Side-chain changes in a minibinder against an EthD domain-containing protein

The starting design is a helical minibinder of 79 residues, set against a helix and a neighbouring strand of its target, a bacterial EthD domain-containing protein.

Target sequence: MYKVVGLLKRPEGVEIEDFHRWWLEEHAEKVKKWPGLVRYCINLATTDDQVYDGVAEVWFDKREQMDSAFSKPEGQRARQSATDGSREIVILLTEEHVMVDG

Starting design: LLRRLRRLLREYRDADRRRRRRIVREIRRLVAEISEAGISLDDLYNAVFEVFPSGKHITLAFEAMHVVKREYEAAKARQ

The two are predicted to dock like this:
């Protein structure tokens, strides 16, 4: 499968709990609407002293669905939302290899 | 103004780190002019989407969006 991996850093002056609440309750609603997504997980950093404050994962069956996700209207709305709610975003477009399937 | 913004964004996309810092200063000046001309922030975001339509360079696209948003809002506050 193919996976969009997004690492987000909270804005200056924003407490990590408030950032995580925004991510789960507001931003996630935009990403849930992405056409063709198979699975969506948000991984919250368990402490506030890490390099990033969390990691989002969005799975697709086909590479082209992953590669075009950000260009579709739903992807553009998520780009605006992420820009408004974060200081920094790193995106990896990946091919997933399951090493243990448990 | 939007045509010139698209050109700067393409240069930004294709530049190395040193050149990107210079191009960002030009983008900021142009975004301030665009804001003063009454062009919407949505039109600026659409320009970024056009230059970065696929997932390639998407992290740079987010960097550009943060630059555009921050400068546009600062220019609006000065009006």
């Amino acid at each position: 499968m193919y996976k969009v991996v997004g690492l987000l850093k909270r804005p200056e002056g924003v407490e990590i709990e408030d950032f995580h609440r925004w991510w789960l309750e507001e931003h996630a609603e935009k990403v849930k609407k992405w056409p063709g997504l198979v699975r969506y997980c948000i991984n919250l950093a368990t402490t506030d002293d890490q390099v990033y404050d969390g990691v989002a994962e969005v799975w697709f069956d086909k590479r082209e669905q992953m590669d075009s996700a950000f260009s579709k209207p739903e992807g553009q709305r998520a780009r605006q939302s992420a820009t408004d709610g974060s200081r920094e975003i790193v995106i990896l477009l990946t091919e997933e290899h399951v090493m243990v399937d448990g | 103004l939007l045509r010139r913004l698209r050109r700067l964004l393409r240069e930004y996309r294709d530049a190395d780190r040193r050149r990107r810092r210079r191009i960002v200063r030009e983008i900021r000046r142009l975004v301030a002019e665009i804001s003063e001309a009454g062009i919407s922030l949505d039109d600026l975001y659409n320009a970024v989407f056009e230059v970065f339509p696929s997932g390639k360079h998407i992290t740079l696209a987010f960097e550009a969006m943060h630059v555009v948003k921050r400068e546009y809002e600062a220019a609006k506050a000065r009006q």

From the binder's third helix, Y45 lies against target Q80, and F49 against target Q76 and R79. In the following loop, the backbones of F52, P53 and G55 hydrogen-bond to target R79, S71 and D67, respectively. On the fourth helix, I58 and F62 cover a largely hydrophobic patch formed by target F70, R79, I89 and I91. Binder T59 and H66 hydrogen-bond to the target's backbone, while M65 and K69 settle around target T83. All structures and outcomes here are computed estimates of how well the two proteins fit, untested by experiment.

1. What happens when the binder takes D42Y, F49Y, A61K and H66F together? Predicted affinity decreases sharply, and the start remains the working design. The variant cannot be placed reliably on the target. Phenylalanine cannot make the hydrogen bonds that H66 offers the backbone of target T83 and S86, and K61 would put a positive charge near target R79. Either could hurt, though no single change can be blamed.

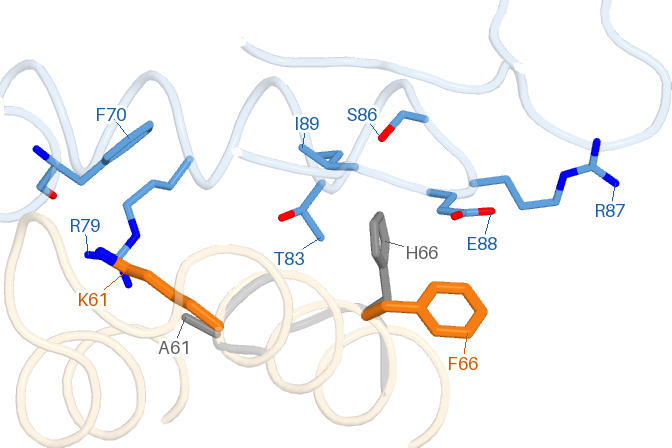
Binder changes H66F and A61K are laid onto the earlier pose near target R79, T83 and S86, with old side chains gray, new ones orange and target residues blue. The close-ups each come from a single predicted structure, whose polar contacts are dashed; only those that persist from model to model count as bonds in the text.

2. How does the binder fare with Y45D, F52N, P53E and F62Q? It ranks far lower, with no dependable binding position. Three aromatic rings and a proline give way to polar side chains. Taking the F62 ring away from target F70, I89 and I91 is a plausible cost, as is losing Y45 against target Q80, but their effects cannot be separated here.

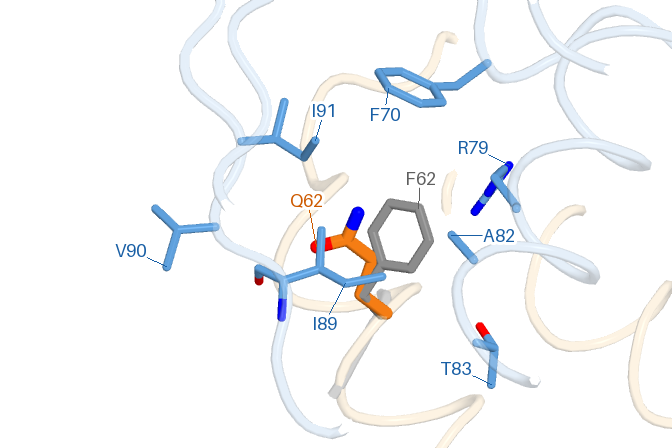
Binder F62Q is overlaid on the earlier pose beside target F70, R79, I89 and I91.

3. What does F49P do on its own? It is predicted to be severely damaging. F49 rests against target Q76 and R79, whereas the proline variant finds no convincing fit. Proline removes the aromatic surface and also lacks the backbone NH that a helix needs, so the cause may be lost contact, a distorted third helix or both.

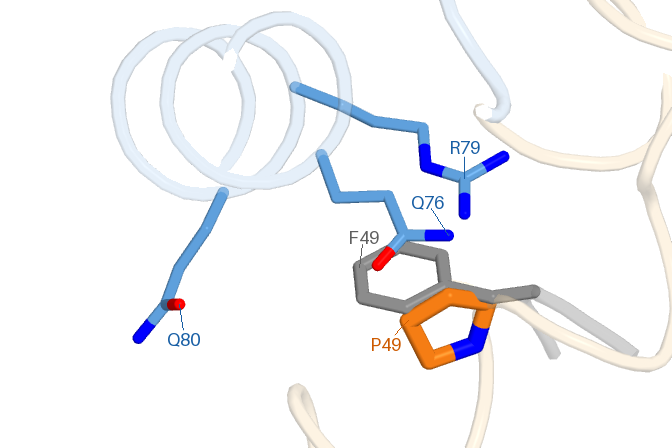
Binder F49P appears with target Q76, R79 and Q80.

4. And if D42L is paired with F62Y? The pair is predicted to be tolerated, ranking about level, and is not kept. Binder position 42 only grazes target Q80 either way. Y62 retains target R79, I89 and I91 and trades target F70 for A82. Elsewhere, binder H66 gains a hydrogen bond to target S86, while P53 loses its bond to target S71. The patch seems able to accept either aromatic ring.

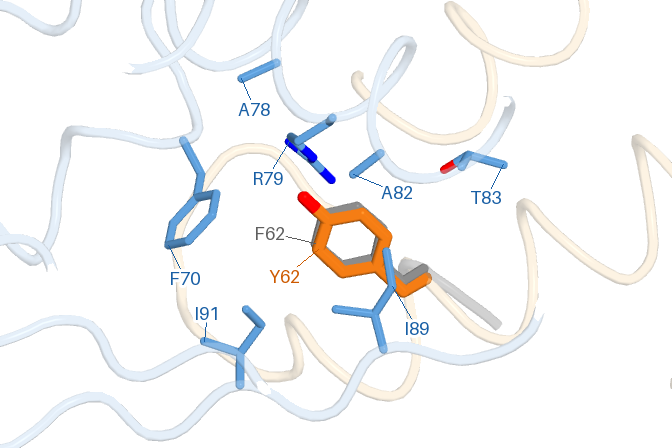
Binder F62Y is shown among target F70, R79, A82, I89 and I91.

5. Where do V48I and P53F leave the design? It is predicted to bind far worse, and its placement becomes uncertain. Beforehand, V48 only brushes target R79, and P53 meets target S71 through its backbone, so these contacts explain little. Proline may help shape the loop, or the larger side chains may crowd it.

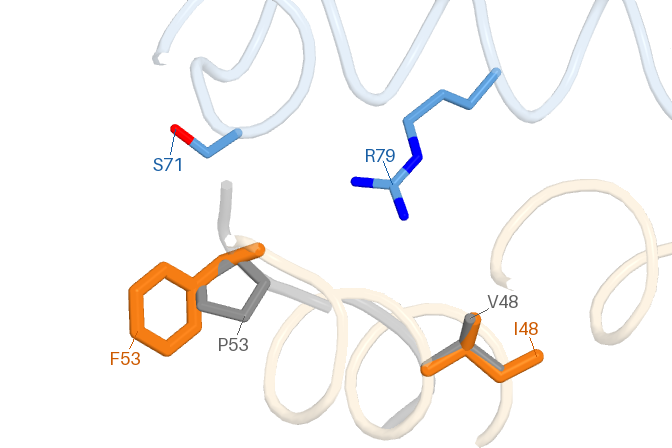
Binder P53F and V48I are superimposed on the earlier pose near target S71 and R79.

6. What comes of combining F52Y, G55A, I58V and H66R? Predicted affinity falls steeply. H66 hydrogen-bonds to the backbone of target T83 and S86, but R66 merely skims that region. Y52 loses the backbone bond to target R79, V58 exchanges target R79 for L93, and A55 touches target D67 without glycine's hydrogen bond. Binder P53 and T59 lose their bonds too. New contacts from binder Y45 and K69 apparently cannot offset such widespread disruption.

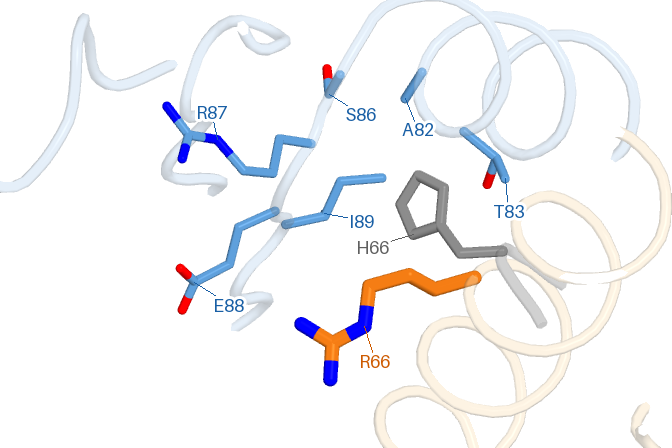
Binder H66R is drawn with target T83, S86, R87 and E88.

7. What about the single loop change S54D? It is predicted to be advantageous and enters the working design. Serine lightly contacts target D67, aspartate lightly contacts target D67 and S71, and binder P53 loses its hydrogen bond to target S71. The contacts do not explain the gain. Aspartate often stabilizes turns, so an effect on the loop's shape is possible.

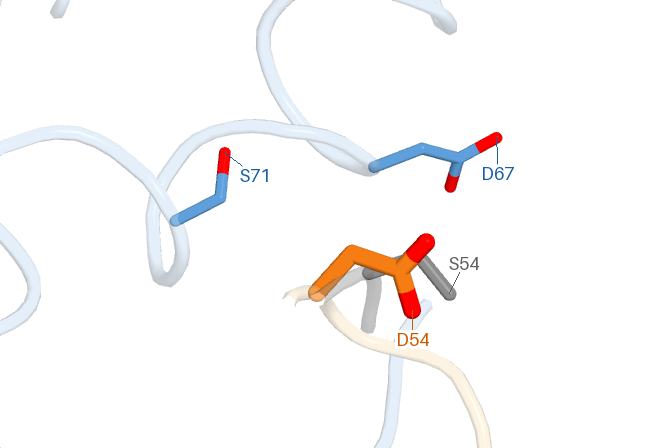
Binder S54D is shown beside target D67 and S71.

8. How do D42E and T59N compare with this new working design? Predicted affinity increases, and both are carried forward. Binder D42 by now hydrogen-bonds to target Q80, and E42 does the same. N59 preserves threonine's bond to the backbone of target I91 and also nestles against that residue. A closer fit along the strand may be the benefit, although the longer glutamate could contribute.

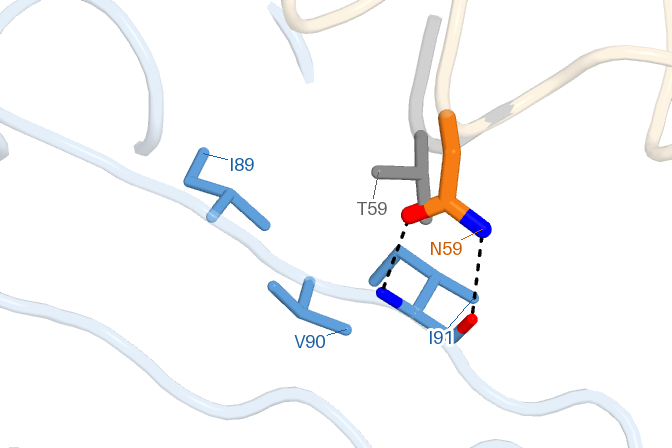
Binder T59N appears alongside target I89, V90 and I91.

9. What follows from L41N, Y45F, F62R and R70T? The variant ranks far lower and has no trustworthy docked arrangement. Binder L41 and R70 have little or no target contact to lose. Y45, however, now lies against target Q80, T83 and D84 and hydrogen-bonds to D84, which phenylalanine's side chain cannot do. F62R also brings a charge to the hydrophobic patch, making these two changes the likelier causes.

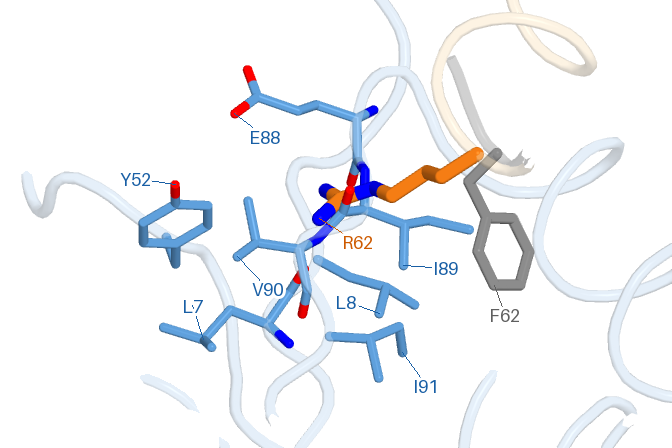
Binder F62R is laid onto the earlier pose with target E88, I89, V90 and I91.

10. Does reversing a charge with E73R matter? Predicted binding is essentially unchanged, so the working design keeps E73. The glutamate has no lasting target contact, while arginine forms a salt bridge with target D84. Yet binder K69 lets go of D84 and bonds to target S86, and binder H66 loses its bond to target T83. The gains and losses appear to cancel.

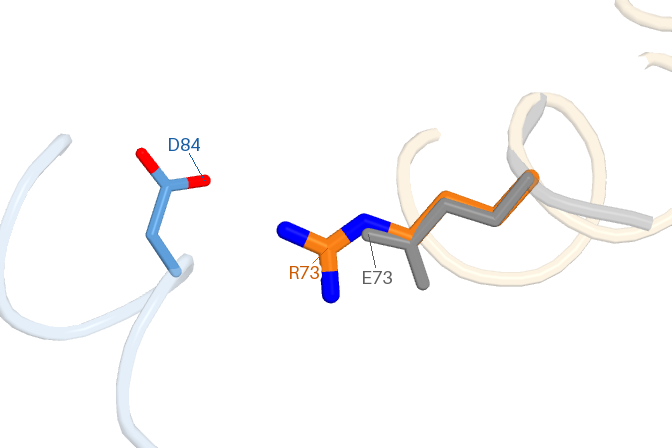
Binder E73R is shown with target D84.

11. What does a proline do in the second helix, as R17P? It is predicted to be tolerated, with no real shift in rank, and is not adopted. Neither residue makes steady contact with the target. The contrast with F49P suggests that the cost of a proline depends on where it falls.

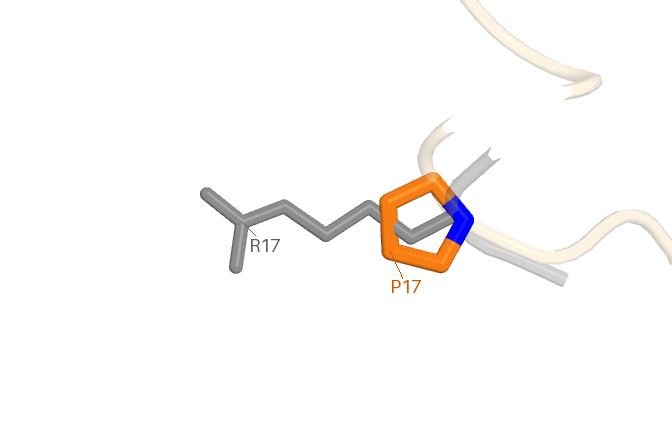
Binder R17P is shown, with no target residue near enough to draw.

12. How do E26R, A61S, K69R and R70D work out together? The variant is predicted to bind better and becomes the working design. K69 leans on target T83 and D84 and bonds to the backbone of D84, whereas R69 hydrogen-bonds to the backbones of target T83, D84 and S86. Arginine's broad guanidinium group suits the carbonyls exposed where a helix ends. Binder position 26 stays off the interface, position 61 still grazes target R79, D70 drops a faint contact with target R87, and F62 loses touch with target F70. R69 is an attractive explanation, but it is not tested alone.

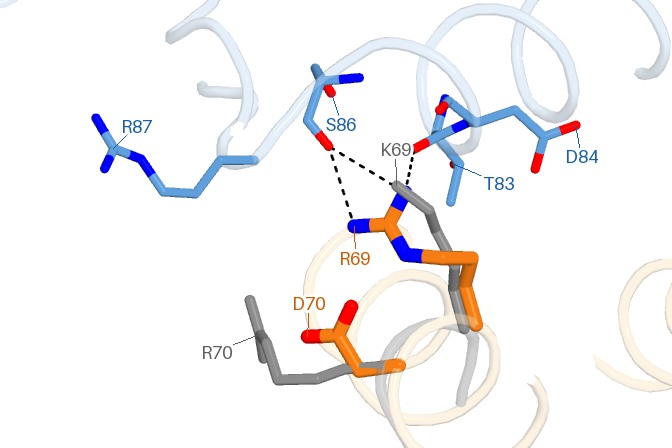
Binder K69R and R70D appear with target T83, D84, S86 and R87.

13. What if F52L accompanies D54S, N59T and R69K? Predicted affinity decreases greatly. L52 keeps the backbone bond to target R79, and S54 even gains a bond to target D67. But T59 gives up asparagine's snug contact with target I91, and K69 rests on target T83 and D84 without arginine's hydrogen bonds. Three of these changes undo parts of earlier gains, which fits the decline without showing which matters most.

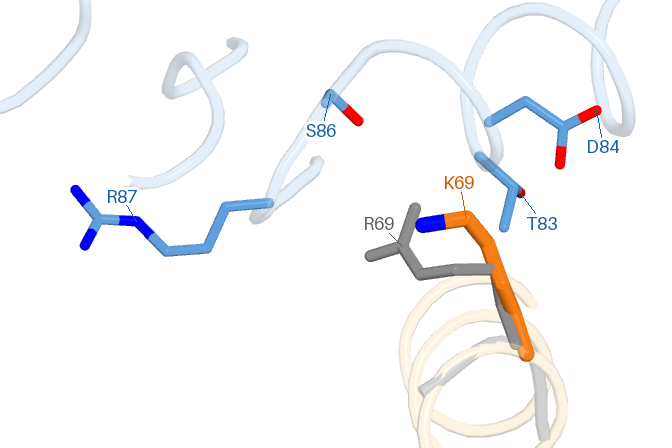
Binder R69K is drawn beside target T83, D84, S86 and R87.

14. How does leucine serve at two aromatic positions, in Y45L and F62L? The pair is predicted to be highly damaging. L45 retains target Q80 but loses target T83 and D84, including the hydrogen bond. L62 touches target R79, I89 and I91 just as phenylalanine does, though perhaps less fully. Binder P53, whose bond to target S71 is back in the working design, loses it, and H66 loses a bond to target S86. The contacts point more toward position 45, without clearing position 62.

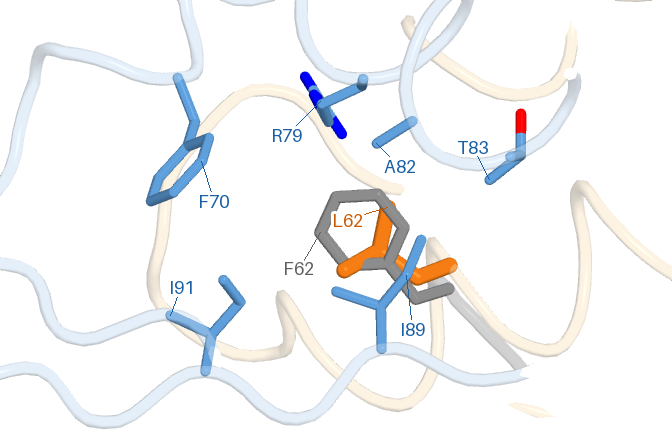
Binder F62L is shown among target F70, R79, I89 and I91.

15. What is the effect of F52L with F62R? This variant ranks far below the working design, and no reliable complex emerges. Leucine at binder position 52 can preserve the backbone bond, as variant 13 shows, although that variant also ranks poorly. Suspicion falls mainly on R62, whose charge would sit by target I89 and I91 and the positive R79, but F52L may share the blame.

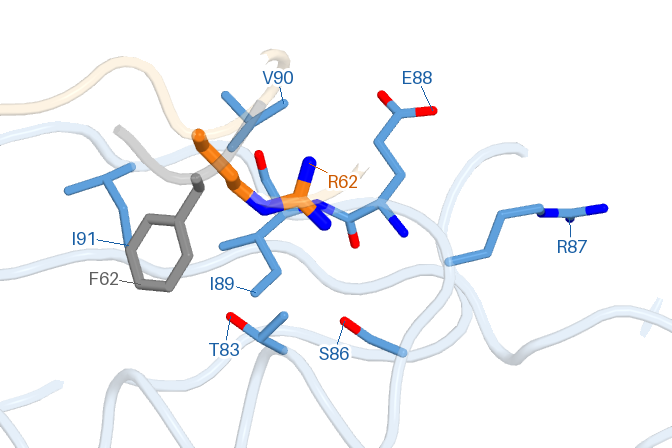
Binder F62R is overlaid on the earlier pose near target T83, E88, I89 and I91.

16. What does Y45Q alone do? It is predicted to bind much worse, and Y45 stays. Tyrosine spans target Q80, T83 and D84 and hydrogen-bonds to D84, while glutamine scarcely reaches Q80 and D84. Binder F49 picks up target Q80, but binder P53, M65 and R69 each lose an interaction. This isolates position 45 as important, and suggests that a polar tip cannot substitute for tyrosine's reach and flat ring.

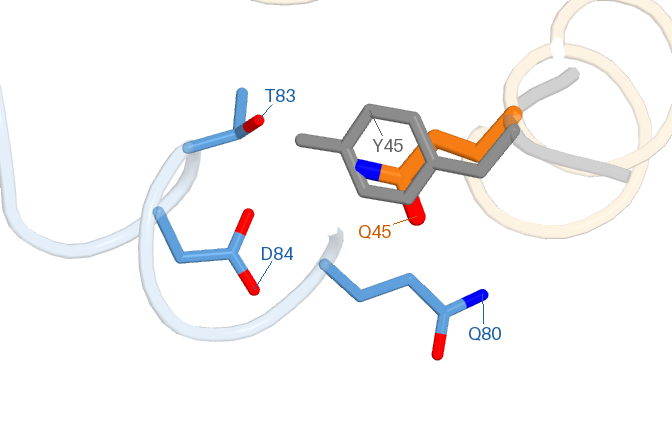
Binder Y45Q appears with target Q80, T83 and D84.

The best design overall is variant 12, which carries E26R, D42E, S54D, T59N, A61S, K69R and R70D. It ranks far higher than the start, and its interface is predicted with confidence.

Final design: LLRRLRRLLREYRDADRRRRRRIVRRIRRLVAEISEAGISLEDLYNAVFEVFPDGKHINLSFEAMHVVRDEYEAAKARQ

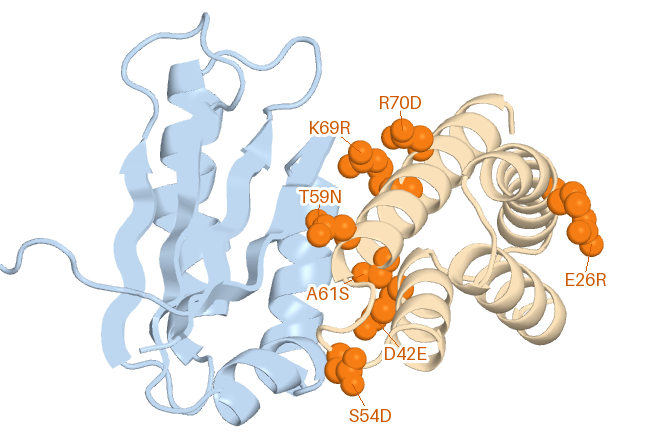
The whole final complex shows the target in pale blue and the binder in pale orange, with side chains that differ from the start as orange spheres.

What, then, does this target want from a binder? The predictions favor aromatic side chains along its helix and hydrophobic patch: Y45 across target Q80, T83 and D84, F49 against target Q76 and R79, and F62 over target R79, I89 and I91, where tyrosine also seems acceptable. Beside them, aliphatic I58 covers target F70 and I91.

Around that core, they favor hydrogen bonds to the target's backbone, from N59 to target I91, from H66 to target T83 and S86, and from R69 to target T83, D84 and S86. The support for these three side chains comes from combined changes. The favored binder loop keeps F52, P53 and G55 for its backbone bonds and has aspartate at 54, the one change that raises predicted affinity alone.

The predictions argue against proline at binder position 49 and against replacing Y45 with a smaller side chain. With less certainty, they also disfavor glutamine or arginine at 62, replacing H66, and adding bulk at 53 or 55. An extra salt bridge offers no predicted benefit here when neighbouring hydrogen bonds are lost along the way.